# Fitting a nanobody to a putative pre-16S rRNA nuclease

The site on this target, a putative pre-16S rRNA nuclease, posed a problem of mixed chemistry. Its helices presented leucine, isoleucine, methionine and alanine among glutamines and acidic residues, while a loop and strand offered polar side chains and backbone groups. A binder had to cover the greasy surface while accommodating its polar neighbours.

Target sequence: MRKIALDVGDKTIGVAVSDELLLTANGITTISRVGIRKDAGKIMDYIKEYNCDTVVIGLPKKLDGTDSIQTEKVYEFKTMLENKLRSSGMADIAVVFQDERLTTVMAERILIEADLSRKKRKDVIDKQAAVLILQGYLDKLAFERKQQN

Starting nanobody: QVQLVESGGGLVQAGGSLRLSCAVSGRISSNQNMGWFRQAPGKEREFVATIIQILDITLYADSVKGRFTISRDTAKNMVFLQMNSLKIEDTALYYCAVSPGGGFYGFSSAEGYNYWGQGTQVTVSS

Co-folded model of the target and the binder:
């Protein structure tokens, strides 16, 4: 079964889905937000369409590990989504956080090496945020599988 | 599962140009890295250029920056390396490579790739 990742923002939600082998993250869409309940409903439609067993939500912590103002809004969305999953008989679907800090730092370093301007680096990272979240999660799962062998 | 076949190599005078092609058979995810490496006799395989699809960028070894351009034709499932202003030290066997999965680490080392072609020879004469 696939994994789905969300970059939950104020105006949009970025959506990415894995392959069935859990190797690559692929961007699917960016949802324009209209309200937390309706937004969660759209996410449930993607969970069903792609046969996902896990929702990975990016957690925008500060570099020192403390919560940001945006972190509180992400917690609210997770709670709404979990409530909808439970009420819809989809309580087996896990909803987990993925720390965005390491993936964002690595992407920034590569984009600087490629000589992109600060504006273009921000545009790339913002555009690919859900994909970066999901790829970080998939890489962690792959590392954990190797440790078990 | 993924097979790579390079072409377009040959003999060229210094200052000349060549375009290498890599035909990719099999399914490639939109996030796999695609690159070119080269190996001169008696040397280790060295990084030349890569497309990091997850970031939508291209990267180059310092020795080829400004002279080489990597590109992709997704409709034809091909990767290209345009080589301009060729130097004698560019003489090598050139390999196309694809990474096993997504991500942006290991893109400049051979260990980051596990699908390889047989290579195409480029020889630059004075």
């Amino acid at each position: 079964m696939r994994k789905i990742a969300l970059d939950v923002g104020d105006k949009t939600i970025g959506v990415a889905v894995s392959d069935e082998l859990l190797l690559t993250a692929n961007g699917i869409t960016t949802i324009s937000r209209v309200g937390i309940r309706k937004d969660a409903g759209k996410i449930m439609d993607y969970i069903k369409e792609y046969n996902c067993d896990t929702v990975v939500i990016g957690l925008p912590k500060k570099l020192d590990g403390t919560d940001s103002i945006q972190t509180e809004k992400v917690y609210e969305f997770k709670t709404m989504l979990e409530n909808k999953l439970r009420s819809s008989g989809m309580a087996d679907i896990a909803v987990v956080f993925q720390d965005e800090r390491l993936t964002t730092v690595m992407a920034e370093r590569i984009l600087i090496e490629a000589d992109l301007s600060r504006k273009k680096r921000k545009d790339v990272i913002d555009k690919q945020a859900a994909v970066l979240i999901l790829q970080g999660y998939l890489d962690k799962l792959a590392f954990e599988r190797k440790q078990q062998n | 599962q993924v097979q790579l076949v390079e072409s377009g190599g040959g003999l060229v005078q210094a200052g000349g140009s060549l375009r290498l092609s890599c035909a990719v058979s099999g399914r490639i995810s939109s996030n796999q890295n695609m690159g070119w490496f080269r190996q001169a006799p008696g040397k280790e395989r060295e990084f030349v250029a890569t497309i990091i699809q997850i970031l939508d960028i291209t990267l180059y070894a310092d020795s080829v920056k400004g002279r080489f351009t990597i590109s992709r034709d997704t409709a034809k499932n091909m990767v290209f390396l345009q080589m301009n202003s060729l130097k004698i030290e560019d003489t090598a066997l050139y390999y196309c490579a694809v990474s096993p999965g997504g991500g942006f680490y290991g893109f400049s080392s051979a260990e980051g790739y596990n699908y390889w072609g047989q290579g195409t020879q480029v020889t630059v004469s004075s």

All structures and changes in binding described here were predicted, not measured. Residues are numbered sequentially along each chain rather than by an antibody scheme.

At the start, the binder's CDR1 loop hydrogen-bonded to target Thr24, Ala25 and Asn26. CDR2 laid Ile54, Leu55, Ile57 and Leu59 against the largely helical surface, and CDR3 added the rings of Phe104, Tyr105 and Phe107. Each trial altered the working design, meaning the best one so far.

## CDR2 and the helical surface

Trial 1 combined Ile57 to Gly in CDR2 with Gly101 to Tyr in CDR3, and computed binding went down. Binder Ile57 had rested on target Leu111 and Leu116, while binder Gly101 had grazed target Leu23 and Thr24. The variant could not be placed reliably, so its contacts were unknown, and neither change could be blamed alone.

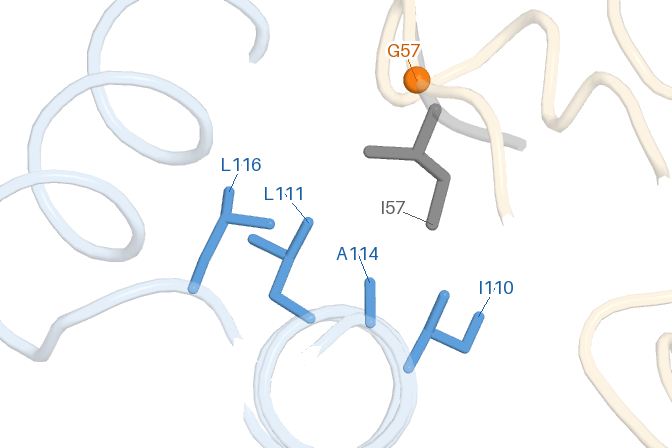
Binder Ile57 to Gly, with the old side chain gray, the new one orange, and target Ile110, Leu111, Ala114 and Leu116 blue. These views use one predicted model apiece and draw its polar contacts as dashes; a bond that most other predictions lack is treated as absent in the text.

In trial 2, Ile54 to Val left computed binding about the same. Isoleucine had reached target Val131, Leu132 and Gln135, whereas the shorter valine kept only Val131. Gains elsewhere may have compensated: binder Asn31 hydrogen-bonded to target Asn26, and binder Ile57 met target Ala114. Ile54 stayed.

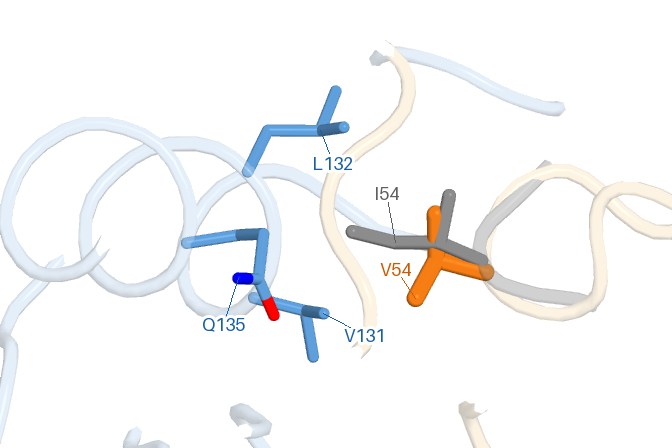
Binder Ile54 to Val, beside target Val131, Leu132 and Gln135.

Ile52 to Leu, in trial 3, was neither favored nor disfavored by the calculation. Moving the side-chain branch turned a glancing touch on target Ile110 into closer packing, but that brought no evident benefit and the change was dropped.

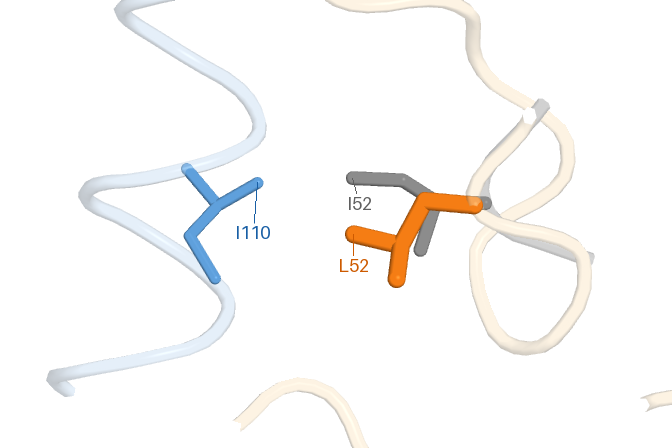
Binder Ile52 to Leu, beside target Ile110.

Trial 4 changed Leu59 to Trp, and computed binding held level. The larger ring kept leucine's contacts with target Glu113 and Ala114 and added Ile110, while binder Ser30 lost its hydrogen bond to target Asn26. Gain and loss may have cancelled, and Leu59 was retained.

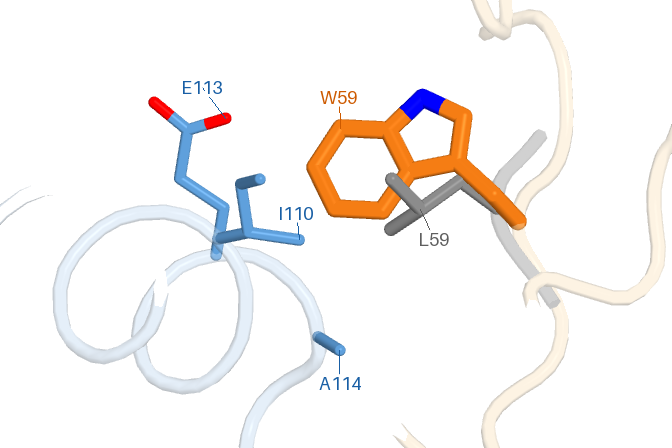
Binder Leu59 to Trp, with target Ile110, Glu113 and Ala114.

With Leu55 to Gln in trial 5, the nanobody was predicted to bind more weakly. Leucine had nestled among target Ala107, Ile110, Leu111 and Val124. No dependable arrangement emerged for the variant, but burying a polar amide among those hydrocarbons would plausibly be costly. The starting sequence remained the working design.

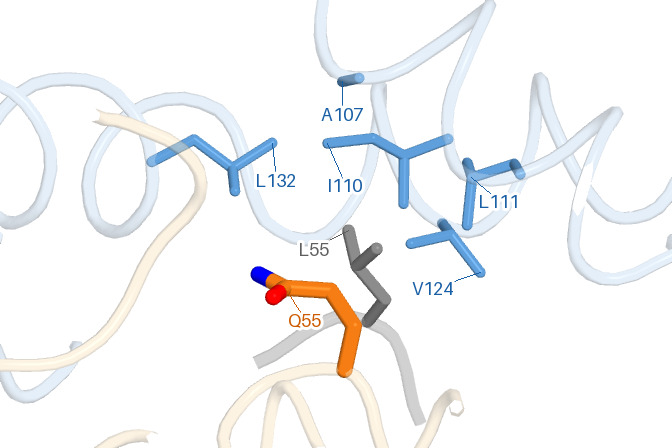
Binder Leu55 to Gln, among target Ala107, Ile110, Leu111, Val124 and Leu132.

Trial 6 changed Ile57 to Val, and computed binding went up sharply. Although one carbon smaller, valine preserved the contacts with target Leu111 and Leu116 and also met Ala114. A compact branched side chain may have let the loop settle more closely against the helix. Val57 entered the working design.

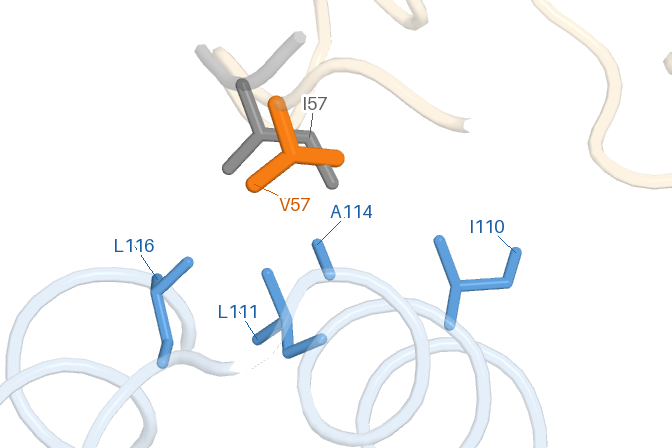
Binder Ile57 to Val, facing target Ile110, Leu111, Ala114 and Leu116.

## The base of CDR3

In trial 7, the binder's Asn114 to Gly was favored by the calculation and carried forward. Neither residue made a lasting contact with the target, so the contacts did not explain the gain. An indirect effect on the shape of CDR3 was one possibility.

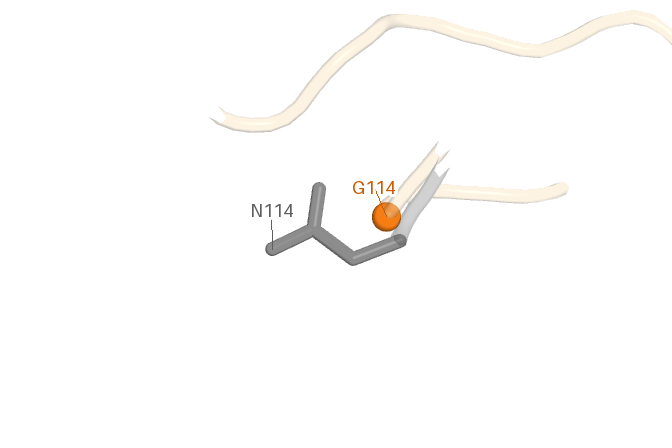
Binder Asn114 to Gly, with no target residue near enough to be drawn.

## CDR2 around target Leu111

Trial 8 changed Val57 back to Ile, and computed binding fell steeply. Isoleucine held target Leu111 but gave up Ala114 and Leu116. A hydrogen bond that the working design made from its Ile54 backbone to target Gln128 also disappeared, although binder Phe107 gained contact with target Glu113. The reversal supported the idea that an extra carbon disturbed the loop's seating, and Val57 stayed.

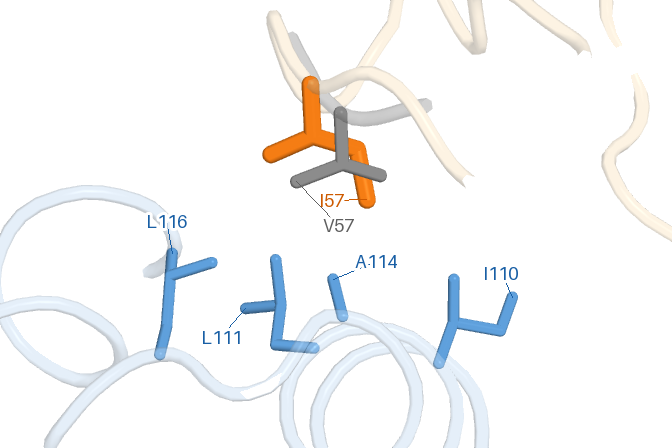
Binder Val57 to Ile, facing target Ile110, Leu111, Ala114 and Leu116.

Leu55 to Tyr, in trial 9, was strongly disfavored by the calculation. Tyrosine kept leucine's contacts with target Ala107, Ile110 and Leu111 and extended to Val124 and Leu132. However, binder Ile54 parted from target Gln135, and binder Phe104 from target Ala107. The bulky ring may have crowded its neighbours, and it was not kept.

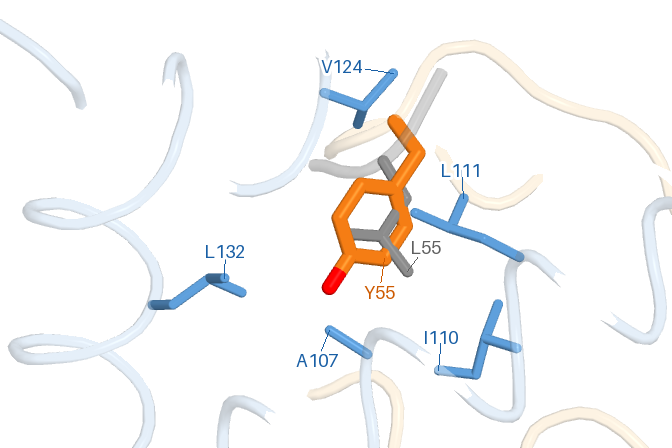
Binder Leu55 to Tyr, among target Ala107, Ile110, Leu111, Val124 and Leu132.

## CDR3 and the site's polar groups

Trial 10 paired the binder's Gly103 to Thr with Phe107 to Leu, and the variant was predicted to bind far more weakly. Leucine still lay against target Ile110, as phenylalanine had. Glycine had brushed target Gln135 and Asp139, and threonine brushed only Asp139. Binder Phe104 gained contact with target Thr103, but the hydrogen bond from the binder's Ile54 backbone to target Gln128 was lost. The two changes could not be judged separately, and both were discarded.

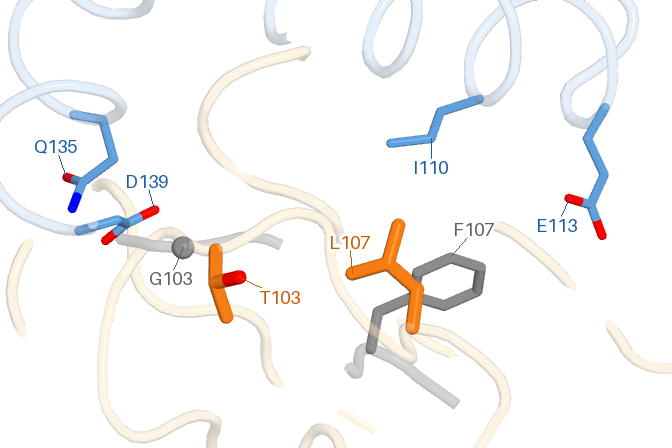
Binder Phe107 to Leu and Gly103 to Thr, with target Ile110, Glu113, Gln135 and Asp139.

Trial 11 paired Asp56 to Gly in CDR2 with Phe107 to Tyr, and computed binding went up. Tyrosine preserved the ring's contact with target Ile110 and added a hydrogen bond to target Glu113, a natural partner for a hydroxyl. Binder position 56 had no persistent target contact before or after, though removing a charge and freeing the backbone could have mattered. Both changes were carried forward, with the credit unresolved.

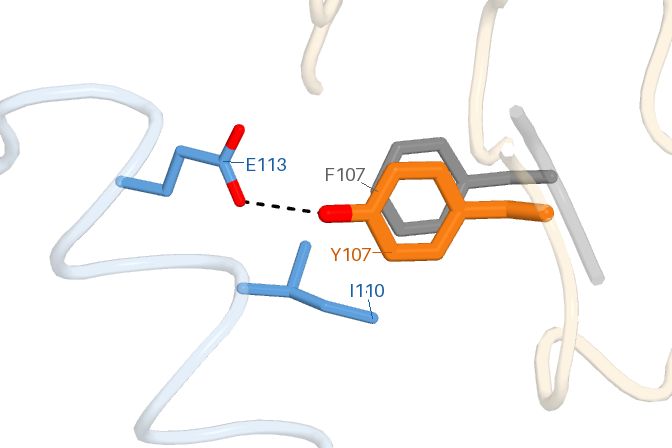
Binder Phe107 to Tyr, beside target Ile110 and Glu113.

Gly101 to Asn, in trial 12, made little difference to computed binding. Asparagine rested on target Leu23, where glycine had only skimmed Leu23 and Thr24. Binder Ser29 switched its hydrogen bond from target Asn26 to Thr24, and binder Asn31 took up target Asn26. This looked like an even exchange, and Gly101 remained.

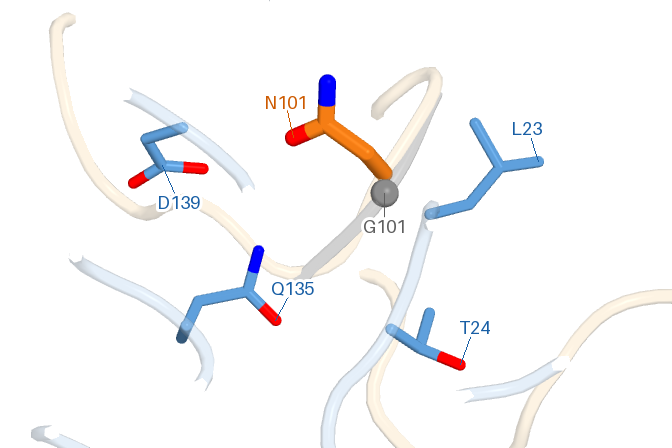
Binder Gly101 to Asn, with target Leu23, Thr24, Gln135 and Asp139.

In trial 13, Gly102 to Asp sent computed binding down sharply. The main-chain hydrogen bond with target Leu23 survived, and aspartate added contacts with target Thr24 and Gln135 and a hydrogen bond to the target's Ala25 backbone. Binder Ile52 also met target Ile110. These gains did not explain the result, which might have reflected a partly buried charge or a backbone shape better suited to glycine. Gly102 was kept.

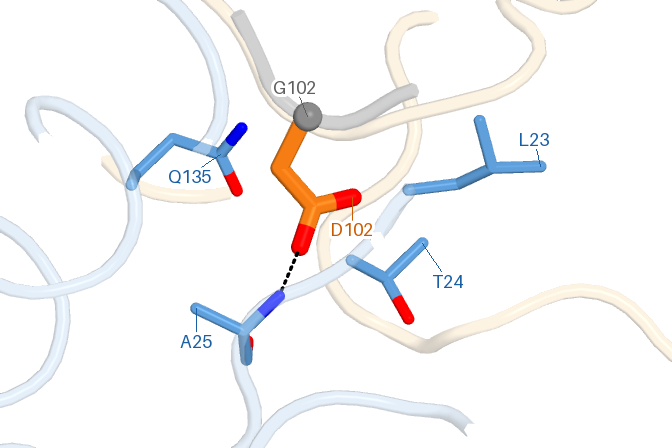
Binder Gly102 to Asp, beside target Leu23, Thr24, Ala25 and Gln135.

Trial 14 changed Tyr107 to His, and the nanobody was predicted to bind about as tightly as before. Histidine stayed on target Ile110 but lacked the hydrogen bond to target Glu113. That bond therefore seemed dispensable, a reason not to credit it with the gain in trial 11. The working design retained Tyr107.

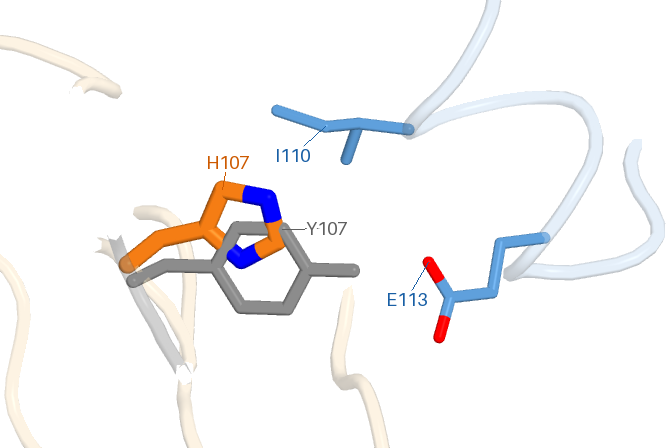
Binder Tyr107 to His, beside target Ile110 and Glu113.

## Along the CDR2 loop

Trial 15 repeated Leu55 to Tyr in the updated working design, and computed binding dropped a long way. Tyrosine reached target Val124 and Leu132 but lost leucine's contact with Ile110. Binder Ile54 lost both its backbone hydrogen bond to target Gln128 and its contact with target Leu132, and binder Ser29 no longer bonded to target Asn26. As in trial 9, the ring appeared to fit only at its neighbours' expense. Leu55 stayed.

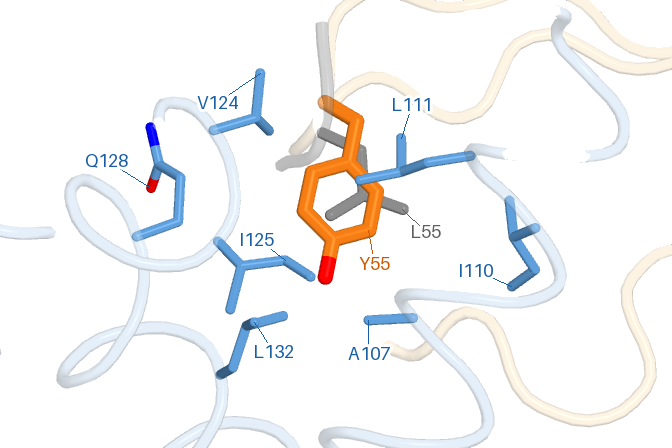
Binder Leu55 to Tyr, among target residues including Ala107, Ile110, Leu111, Val124, Gln128 and Leu132.

Val57 to Leu, in trial 16, was heavily disfavored by the calculation. Leucine kept valine's partners and added target Ile110, which binder Ile52 now also reached. Yet binder Leu55 came away from target Leu111, binder Leu59 left target Glu113, and the CDR1 hydrogen bonds rearranged. Like isoleucine, leucine seemed too large for the loop to sit well, and Val57 was retained.

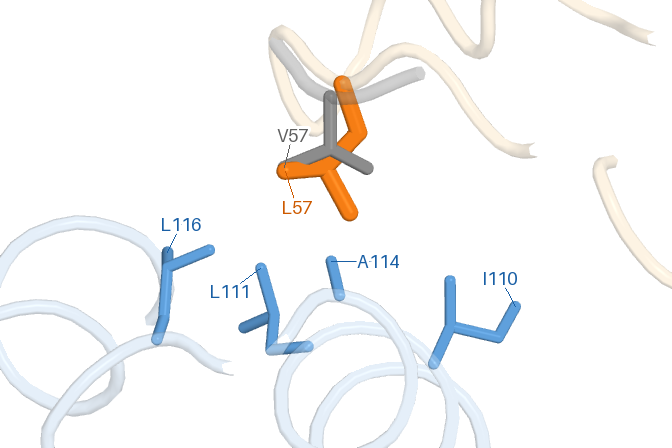
Binder Val57 to Leu, facing target Ile110, Leu111, Ala114 and Leu116.

With Gln53 to Gly in trial 17, the nanobody was predicted to bind more tightly. Neither residue held a steady contact with the target. Elsewhere, the backbone of binder Gly102 gained a hydrogen bond to target Thr24, while binder Ser29 stopped leaning on that threonine. The benefit was probably indirect, perhaps a small shift in how the loops sat. Gly53 joined the working design.

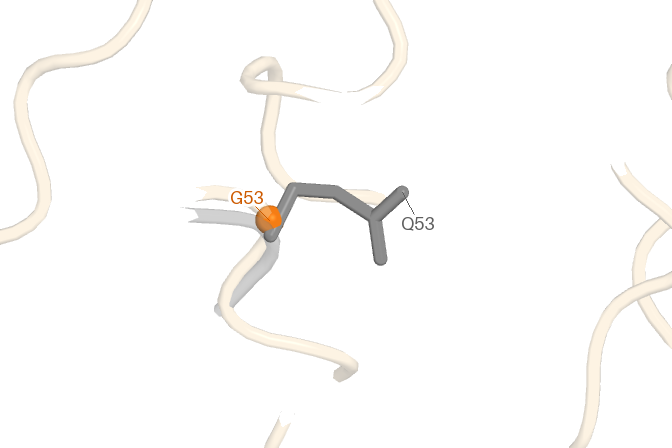
Binder Gln53 to Gly, with no target residue near enough to be drawn.

## CDR3 beside target Leu23 and Thr24

Trial 18 changed Gly102 to Met, and computed binding went down steeply. Methionine lay against target Thr24 and Gln135, but glycine's backbone hydrogen bonds to target Leu23 and Thr24 were gone. New contacts from binder Ser29 to target Thr24 and binder Phe104 to target Thr103 evidently did not compensate. Since charged and nonpolar replacements both fared poorly, having a side chain here may itself have been the difficulty. Gly102 stayed.

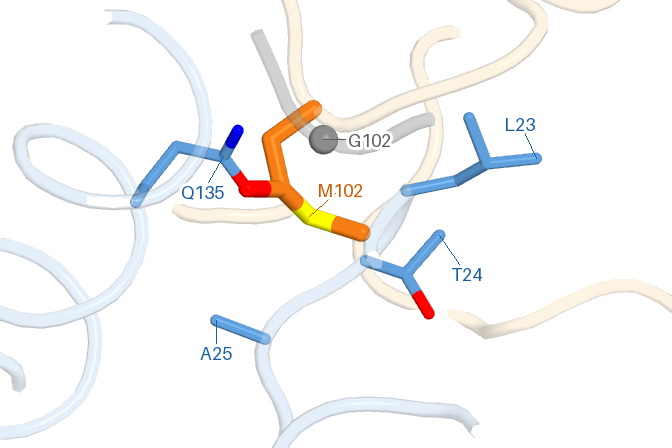
Binder Gly102 to Met, beside target Leu23, Thr24, Ala25 and Gln135.

## The whole interface

The best design overall came from trial 17 and carried Gln53 to Gly, Asp56 to Gly, Ile57 to Val, Phe107 to Tyr and Asn114 to Gly. It was predicted to bind far more tightly than the start, with a confidently modelled interface.

Final nanobody: QVQLVESGGGLVQAGGSLRLSCAVSGRISSNQNMGWFRQAPGKEREFVATIIGILGVTLYADSVKGRFTISRDTAKNMVFLQMNSLKIEDTALYYCAVSPGGGFYGYSSAEGYGYWGQGTQVTVSS

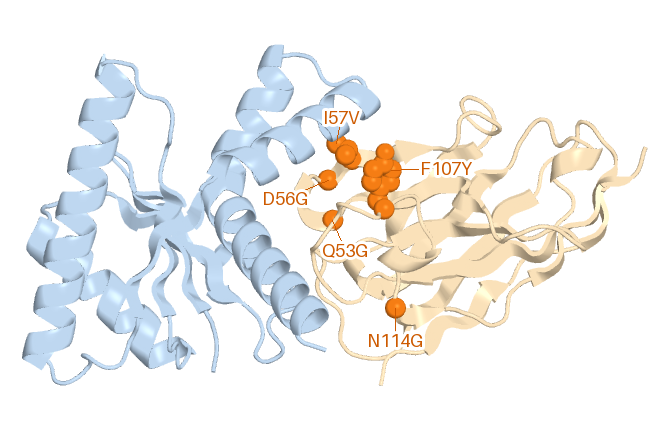
The final complex, with the target pale blue, the binder pale orange, and side chains that differ from the start as orange spheres.

The predictions favored a closely fitted aliphatic CDR2. Binder position 57 did best with valine against target Leu111, Ala114 and Leu116, and binder position 55 with leucine against target Ala107, Ile110, Leu111 and Val124. Binder Ile54 and Leu59 extended this surface and tolerated valine and tryptophan respectively.

In CDR3, the predictions favored glycine at 102, whose backbone bonded to target Leu23 and Thr24, and accepted a tyrosine or histidine ring at 107 over target Ile110. Binder Phe104 and Tyr105 covered target Met106, and binder Ser29 and Asn31 bonded to the target's strand, but these positions were never varied. Glycine was also favored away from direct contact, at binder positions 53 and 114.

The choices to avoid, as computed, were glutamine or tyrosine at binder position 55, isoleucine or leucine at 57, and aspartate or methionine at 102. Larger side chains often touched more of the target without improving predicted binding. The calculations instead favored compact nonpolar side chains in CDR2 and an unobstructed CDR3 backbone beside the target's loop.